Engineer: The target is Wag31, a cell wall synthesis protein from Mycobacteriaceae: MSAMSRVLTAEDVRNAEFSKPPIGKRGYDKKSVDDFLQLVARRLDGLGHLSADDVRNIGFPKPPMFQRGYDEDEVDALLDAVVATLEL

The starting nanobody, numbered sequentially, is: DVQLVESGGGLVQPGGSLRLSCAASGRNFGLQAFGWFRQAPGKAREFVVAIRFNGRTVDAVSLEGRFTISRDNAKNTVYLQINSLRPEDTAVYYCASPEEYDIDDGSRESEYDYWGQGTLVTVSS

Folding the sequences together gives this model.
Amino acid sequence: MSAMSRVLTAEDVRNAEFSKPPIGKRGYDKKSVDDFLQLVARRLDGLGHLSADDVRNIGFPKPPMFQRGYDEDEVDALLDAVVATLEL
Amino acid sequence: DVQLVESGGGLVQPGGSLRLSCAASGRNFGLQAFGWFRQAPGKAREFVVAIRFNGRTVDAVSLEGRFTISRDNAKNTVYLQINSLRPEDTAVYYCASPEEYDIDDGSRESEYDYWGQGTLVTVSS
């Protein structure tokens, strides 16, 4: 029995965790990322209308003053995997 | 558990402009799609324009681009700019939002679950 490549699931997205950004970087606003990932998870469950292009084009603001957000590279990597999943 | 409150309606002259506001609360505004509908006296409610979370819009073709939707996520407010007002634009204008956060076509009332109370726009004849 051959192993199948794992397709990214809604559960993978819901369970995703991100590091703080490197010193000197503010990262992406946590709430904005978390909110968008809710839309992504719904789409991976077959709900809603989010497209691969919507995911490619999303931008996130910087976090509020005195807060560190999510590491940008880690978020971007997850979203790249989401795009790949939505495209096949 | 989304609340929508429209404001900004009133009496305007033909050729004038008006901006309506829809204040939204109760859910994450940044994820919500919103639509504007209107109902003229004695007529069915009709689609005007909608906006997705990402700012993309869907317009009713018959309104010839005189109606522009926009959103201000910092203020949790959606706007409807109405230009070149005509007497036939007289209607109660409603803001609406789907339970599903996003819209498909966006033009069908059945996509929208939460509705405001409406704001009356009267264009003098």
């Amino acid at each position: 029995m051959s192993a199948m490549s794992r397709v990214l699931t809604a559960e993978d997205v819901r369970n995703a965790e991100f590091s703080k950004p490197p010193i000197g970087k503010r990262g992406y606003d946590k709430k904005s990322v978390d909110d968008f990932l809710q839309l992504v998870a719904r789409r991976l469950d077959g709900l809603g209308h989010l497209s691969a292009d919507d995911v490619r084009n999303i931008g996130f603001p910087k976090p509020p003053m005195f807060q560190r957000g999510y590491d940008e590279d880690e978020v971007d990597a997850l979203l790249d995997a989401v795009v790949a999943t939505l495209e096949l | 558990d989304v609340q929508l409150v429209e404001s900004g309606g009133g009496l305007v002259q033909p050729g004038g402009s008006l901006r309506l506001s829809c204040a939204a609360s109760g859910r994450n505004f940044g994820l919500q799609a919103f639509g504007w509908f209107r109902q003229a006296p004695g007529k069915a409610r009709e689609f005007v324009v909608a906006i997705r979370f990402n700012g993309r819009t869907v317009d009713a073709v018959s309104l010839e681009g005189r109606f522009t939707i926009s959103r201000d996520n910092a203020k949790n407010t959606v706007y409807l700019q109405i230009n070149s007002l005509r007497p036939e634009d007289t209607a109660v204008y409603y803001c609406a939002s789907p339970e599903e956060y996003d819209i498909d076509d966006g033009s069908r009332e059945s996509e929208y679950d939460y509705w405001g109370q409406g704001t009356l726009v009267t264009v003098s004849s």

Analyst: All structures and outcomes here come from a prediction model, and none has been tested experimentally.

Engineer: What happens to the binder with R52->N and F53->R in CDR2, plus D102->K and D104->W in CDR3?

Analyst: The design ranks worse and has no reliable pose. In the template, the best design so far, R52 forms a salt bridge with target D54, and F53 rests against target F36, L39, L50 and D54. D102 grazes target H49, and D104 lies against it. Losing the bridge and putting charge on a largely hydrophobic patch could both hurt.

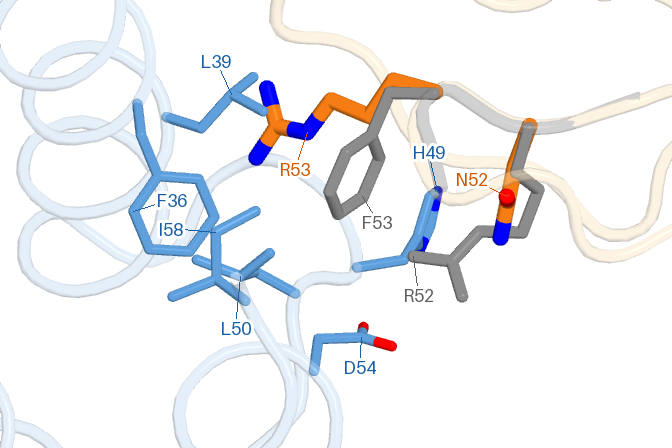
F53->R and R52->N overlaid on the template near target F36, L39, L50 and D54, with old side chains gray, new ones orange and target residues blue. Only one of the repeated predictions is pictured each time, with dashes for its possible hydrogen bonds; some don't hold up in repeat predictions, and the text doesn't count them.

Engineer: What about N54->Y in CDR2 with D104->S?

Analyst: The modelled interaction gets weaker, and the binder's placement is uncertain. Binder N54 donates a hydrogen bond to target D54, which bulky tyrosine may be unable to reproduce. Serine also offers target H49 less surface than D104 does.

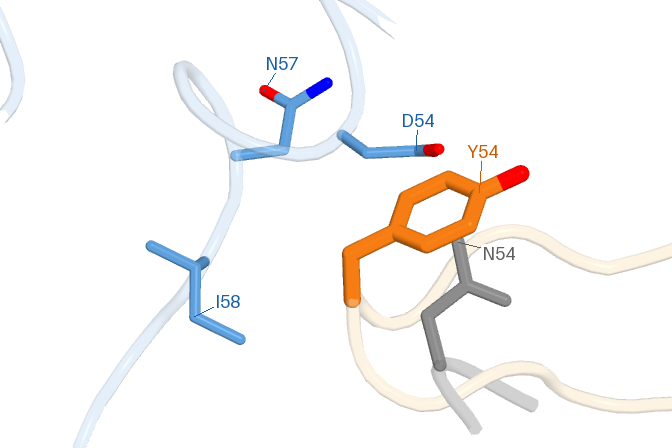
N54->Y beside target D54, N57 and I58.

Engineer: And N54->Y with Y101->I in CDR3?

Analyst: That is predicted to be deleterious, with no convincing pose. Besides the asparagine, it removes a ring that covers target L39. N54->Y is a shared suspect, but never appears alone.

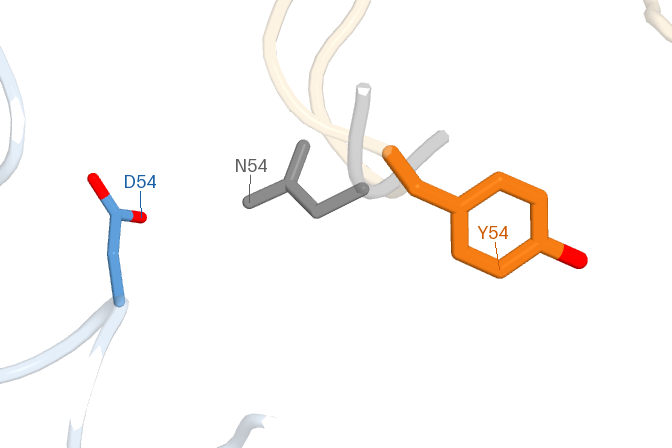
N54->Y overlaid on the template beside target D54.

Engineer: How does I103->L in CDR3 fare?

Analyst: It is predicted to be neutral, so the template stays. Both of these similar side chains only brush target H49. Binder D102 gains a hydrogen bond to that residue's backbone while R52 loses its bridge to target D54, changes that may offset each other.

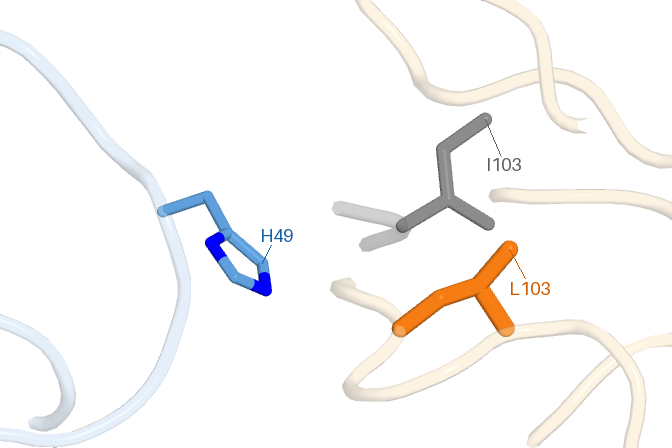
I103->L next to target H49.

Engineer: Suppose F53->N is paired with D102->S.

Analyst: The design is predicted to bind more weakly and has no dependable pose. Small, polar asparagine is probably a poor replacement for a ring against target F36, L39 and L50, though the serine may contribute too.

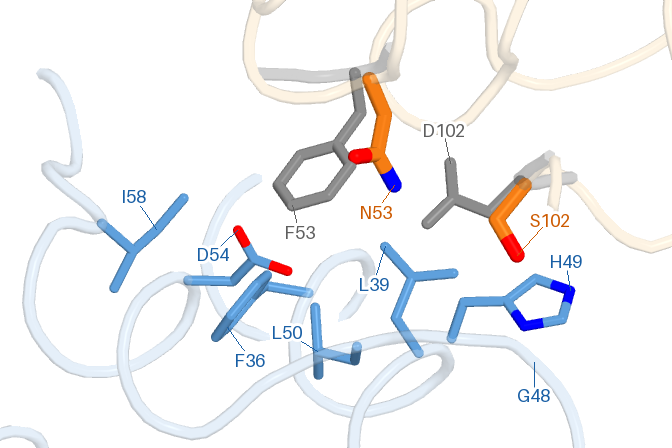
F53->N and D102->S overlaid on the template near target F36, L39, H49 and L50.

Engineer: What does D102->S do alone?

Analyst: It also ranks worse, leaving the pose unresolved. The aspartate's faint contact with target H49 hardly explains that. Its charge, or its effect on the loop's shape, may matter.

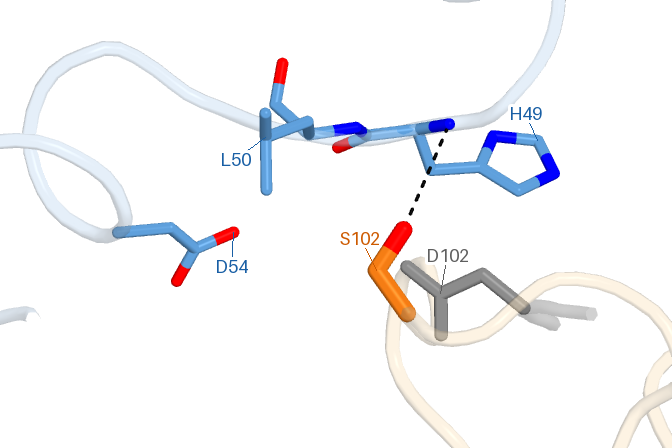
D102->S near target H49, L50 and D54.

Engineer: How about L31->I in CDR1, together with F53->Y, I103->E and D104->T?

Analyst: The set is predicted to be damaging, and no clear pose emerges. Binder L31 sits against target D35 and L39, where different branching could spoil the fit. Tyrosine brings a hydroxyl to the hydrophobic patch under F53, and the other two substitutions alter residues facing target H49. The cost cannot be divided among them.

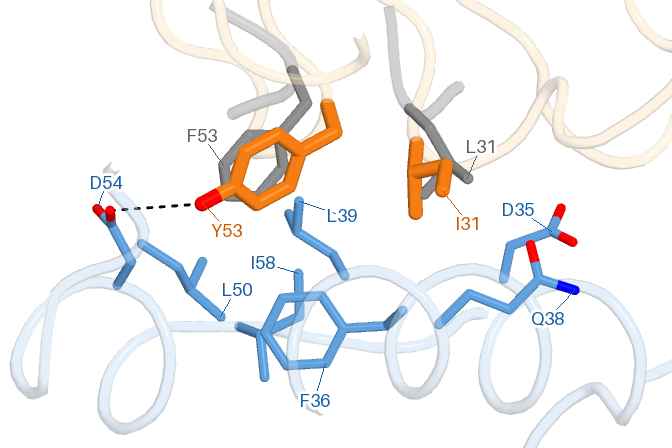
F53->Y and L31->I near target D35, F36, L39 and L50.

Engineer: What comes of G30->K in CDR1 with E99->D, I103->L and D104->E in CDR3?

Analyst: The modelled interaction gets stronger, and this becomes the template. Where D104 simply lay against target H49, E104 forms a salt bridge with target R42, packs against L47 and hydrogen-bonds to the G48 backbone, while its own backbone bonds to H49. Glutamate's extra methylene plausibly supplies the reach.

Binder K30 hydrogen-bonds to the backbone of target G59, where glycine had no stable contact. Position 99 still has none, and L103 only skims target G48 and H49. Elsewhere, binder D102 bonds to the H49 backbone, N54 and E100 add packing against target D54 and R42 respectively, and R52 loses its bridge. K30 and E104 look like the main contributors, but neither is isolated.

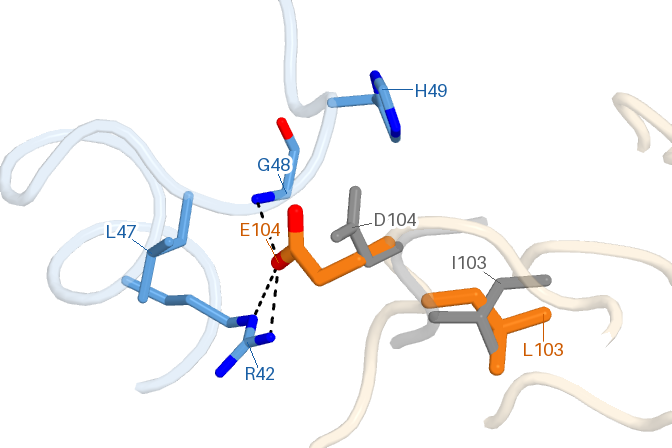
D104->E and I103->L near target R42, L47, G48 and H49, with the old binder overlaid on the new pose.

Engineer: What about D113->A, further along CDR3?

Analyst: It is predicted to be beneficial and is carried forward. Neither residue keeps a contact with the target, so the interface offers no explanation. An effect on loop shape or overall charge is possible.

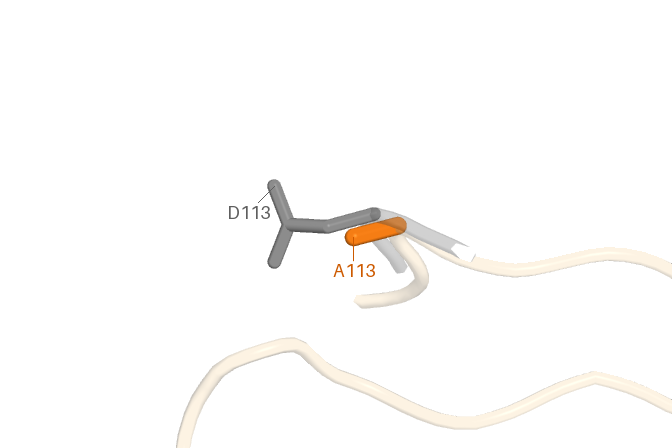
D113->A, with no target residue close enough to draw.

Engineer: And N54->S with L103->T?

Analyst: The pair ranks far worse, without a trustworthy pose. Binder N54 both packs against and hydrogen-bonds to target D54, and serine may be too short for that. L103 is peripheral, but a branched, polar threonine could disturb the loop beside E104.

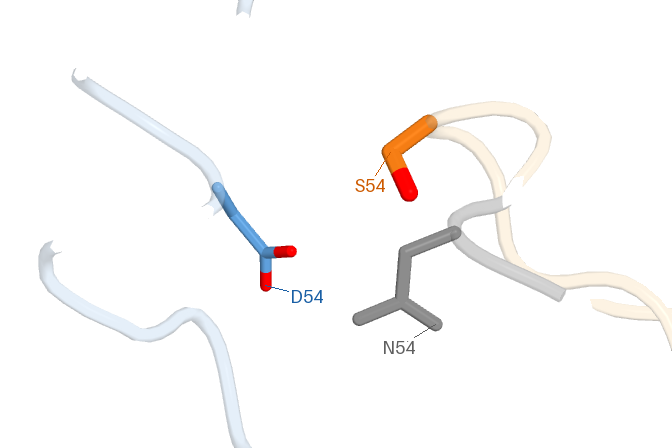
N54->S beside target D54.

Engineer: How do R52->Q, N54->A and R56->S in CDR2 fare with D102->E?

Analyst: Binding is predicted to be much weaker, and the placement is unreliable. In this template, R52 packs against and hydrogen-bonds to target H49, while R56 lightly touches target H49, S51 and D54. The substitutions remove two positive charges near target D54, along with the amide that bonds to it. Binder D102 nestles against target L39 and G48 and bonds to the H49 backbone, so extra length may not fit there.

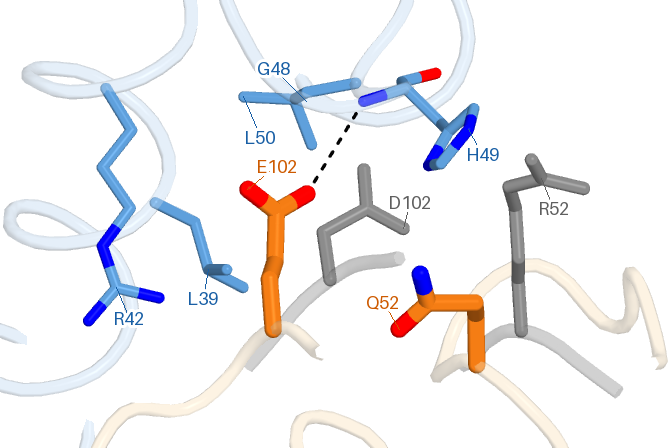
D102->E and R52->Q near target L39, R42, G48, H49 and L50.

Engineer: What does S110->E in CDR3 do?

Analyst: It is predicted to be tolerated, ranking about the same, and is not kept. Neither serine nor glutamate engages the target consistently, so the added charge apparently has no partner there.

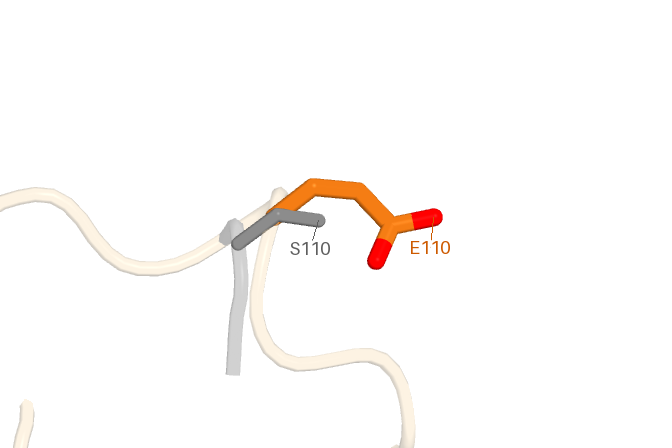
S110->E, with no target residue within drawing range.

Engineer: What about Q32->E in CDR1 and E100->Y in CDR3?

Analyst: This design ranks far better and takes over as the template. E100 had both packing and a salt bridge with target R42, whereas Y100 has only packing. An aromatic ring suits arginine's flat, charged end, and binder E104 already provides a countercharge. Binder R52 regains its bridge to target D54 and bonds to the H49 backbone, D102 adds a bond to the target L50 backbone, and L31 loses touch with target L39. Position 32 has no lasting contact before or after, but an indirect contribution remains possible.

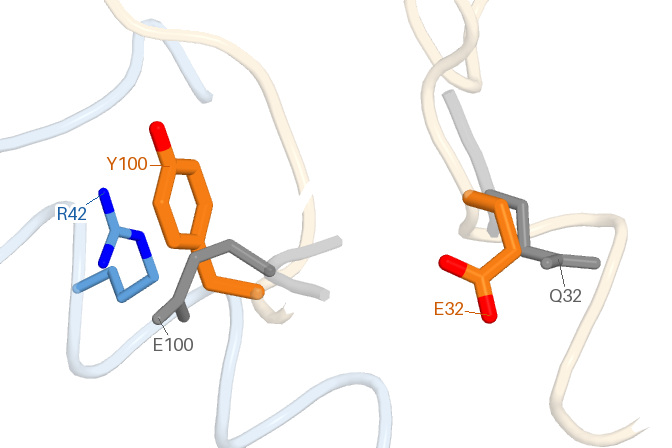
E100->Y and Q32->E, with target R42.

Engineer: Suppose the substitutions are L31->T, F53->W, Y100->L and E104->L.

Analyst: The modelled interaction gets much weaker, with no settled pose. Leucines remove both the ring and the negative charge facing target R42. Threonine offers less hydrophobic surface than L31 presents to target D35 and F36, and tryptophan may crowd the space F53 fills beside target L39 and L50.

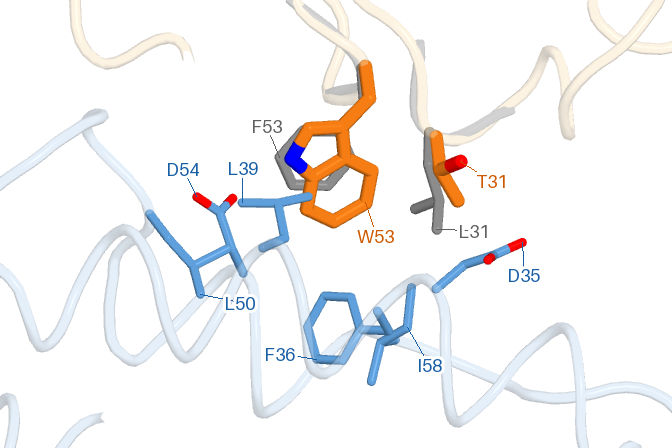
F53->W and L31->T overlaid on the template near target D35, F36, L39 and L50.

Engineer: How about N28->I and L31->F in CDR1, with Y101->K and L103->V?

Analyst: They are predicted to be highly deleterious, and the pose becomes uncertain. Isoleucine cannot make N28's hydrogen bond to target D35. Binder Y101 spreads over target D35, Q38 and L39, with its backbone bonded to R42, and lysine would replace that broad face with a charge near the arginine. Phenylalanine may be too large at 31, and valine shortens a marginal contact. Any of these could contribute.

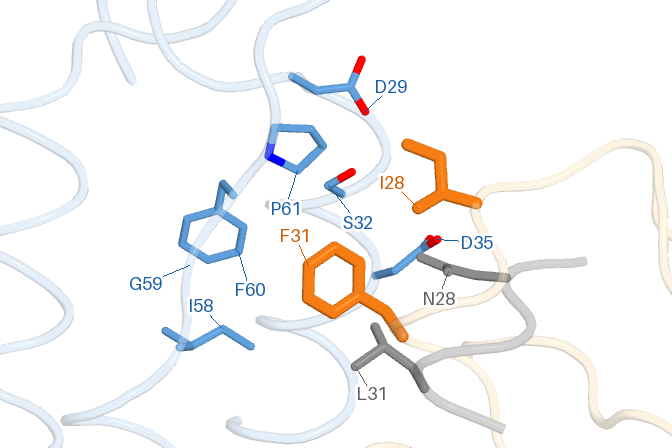
L31->F and N28->I near target S32, D35, I58 and G59.

Engineer: And F53->H with L103->T?

Analyst: This ranks much worse and yields no credible pose. Histidine keeps a ring but is smaller and more polar, probably a poorer match for target L39 and L50. However, L103->T also appeared in an earlier large drop, so it could be responsible.

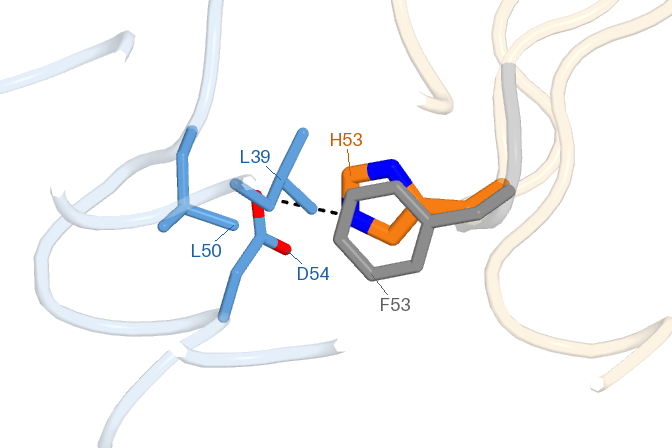
F53->H near target L39, L50 and D54.

Engineer: What happens with L103->F and E104->D?

Analyst: The design is predicted to bind far more weakly, and its placement is doubtful. Returning to aspartate may pull the carboxylate out of reach of target R42 and the G48 backbone. The starting design held a pose with aspartate, though, so phenylalanine's bulk near target G48 and H49 may matter too.

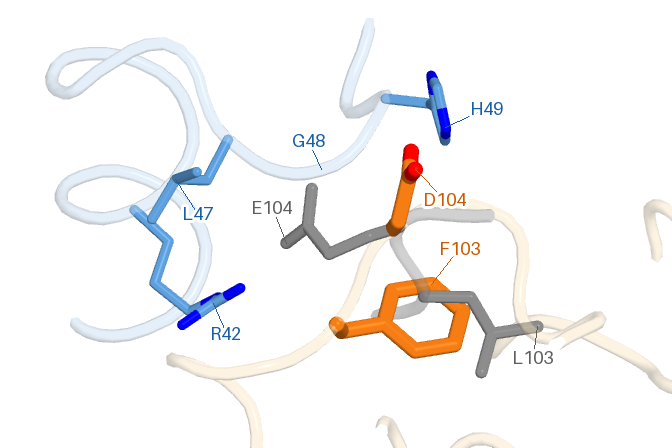
E104->D and L103->F overlaid on the template near target R42, L47, G48 and H49.

Engineer: Which design is best overall?

Analyst: The one carrying G30->K, Q32->E, E99->D, E100->Y, I103->L, D104->E and D113->A ranks far better than the start and has a confidently predicted interface: DVQLVESGGGLVQPGGSLRLSCAASGRNFKLEAFGWFRQAPGKAREFVVAIRFNGRTVDAVSLEGRFTISRDNAKNTVYLQINSLRPEDTAVYYCASPDYYDLEDGSRESEYAYWGQGTLVTVSS

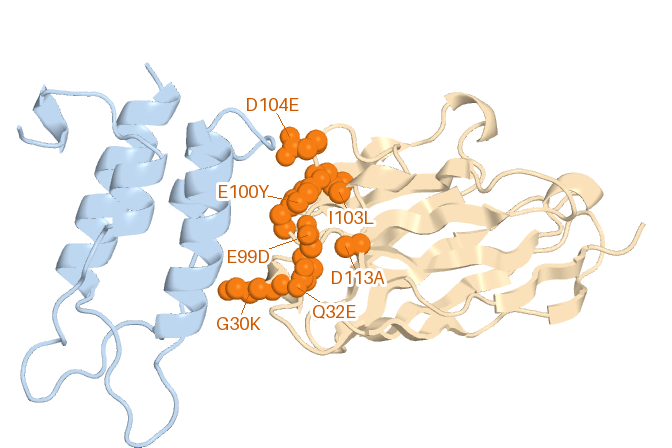
The final complex, with the target pale blue, the binder pale orange and the changed side chains as orange spheres.

Engineer: What does this target want from a binder?

Analyst: The predictions favor hydrophobic cover for the target's helical face around F36 and L39, supplied by binder L31, F53 and Y101. At target R42 they favor a ring at binder position 100 and a long acidic side chain at 104. The target's L47 to L50 loop offers backbone hydrogen bonds to binder R52, D102 and E104. Target D54 pairs with the charge of R52 and the amide of N54, while binder N28 and K30 donate hydrogen bonds to target D35 and the G59 backbone.

They disfavor serine at binder position 102. Every design that replaces F53 or N54, or makes 103 polar or bulky, also ranks worse, though always alongside other substitutions. Away from the interface, position 110 tolerates glutamate, and alanine is favored over aspartate at 113.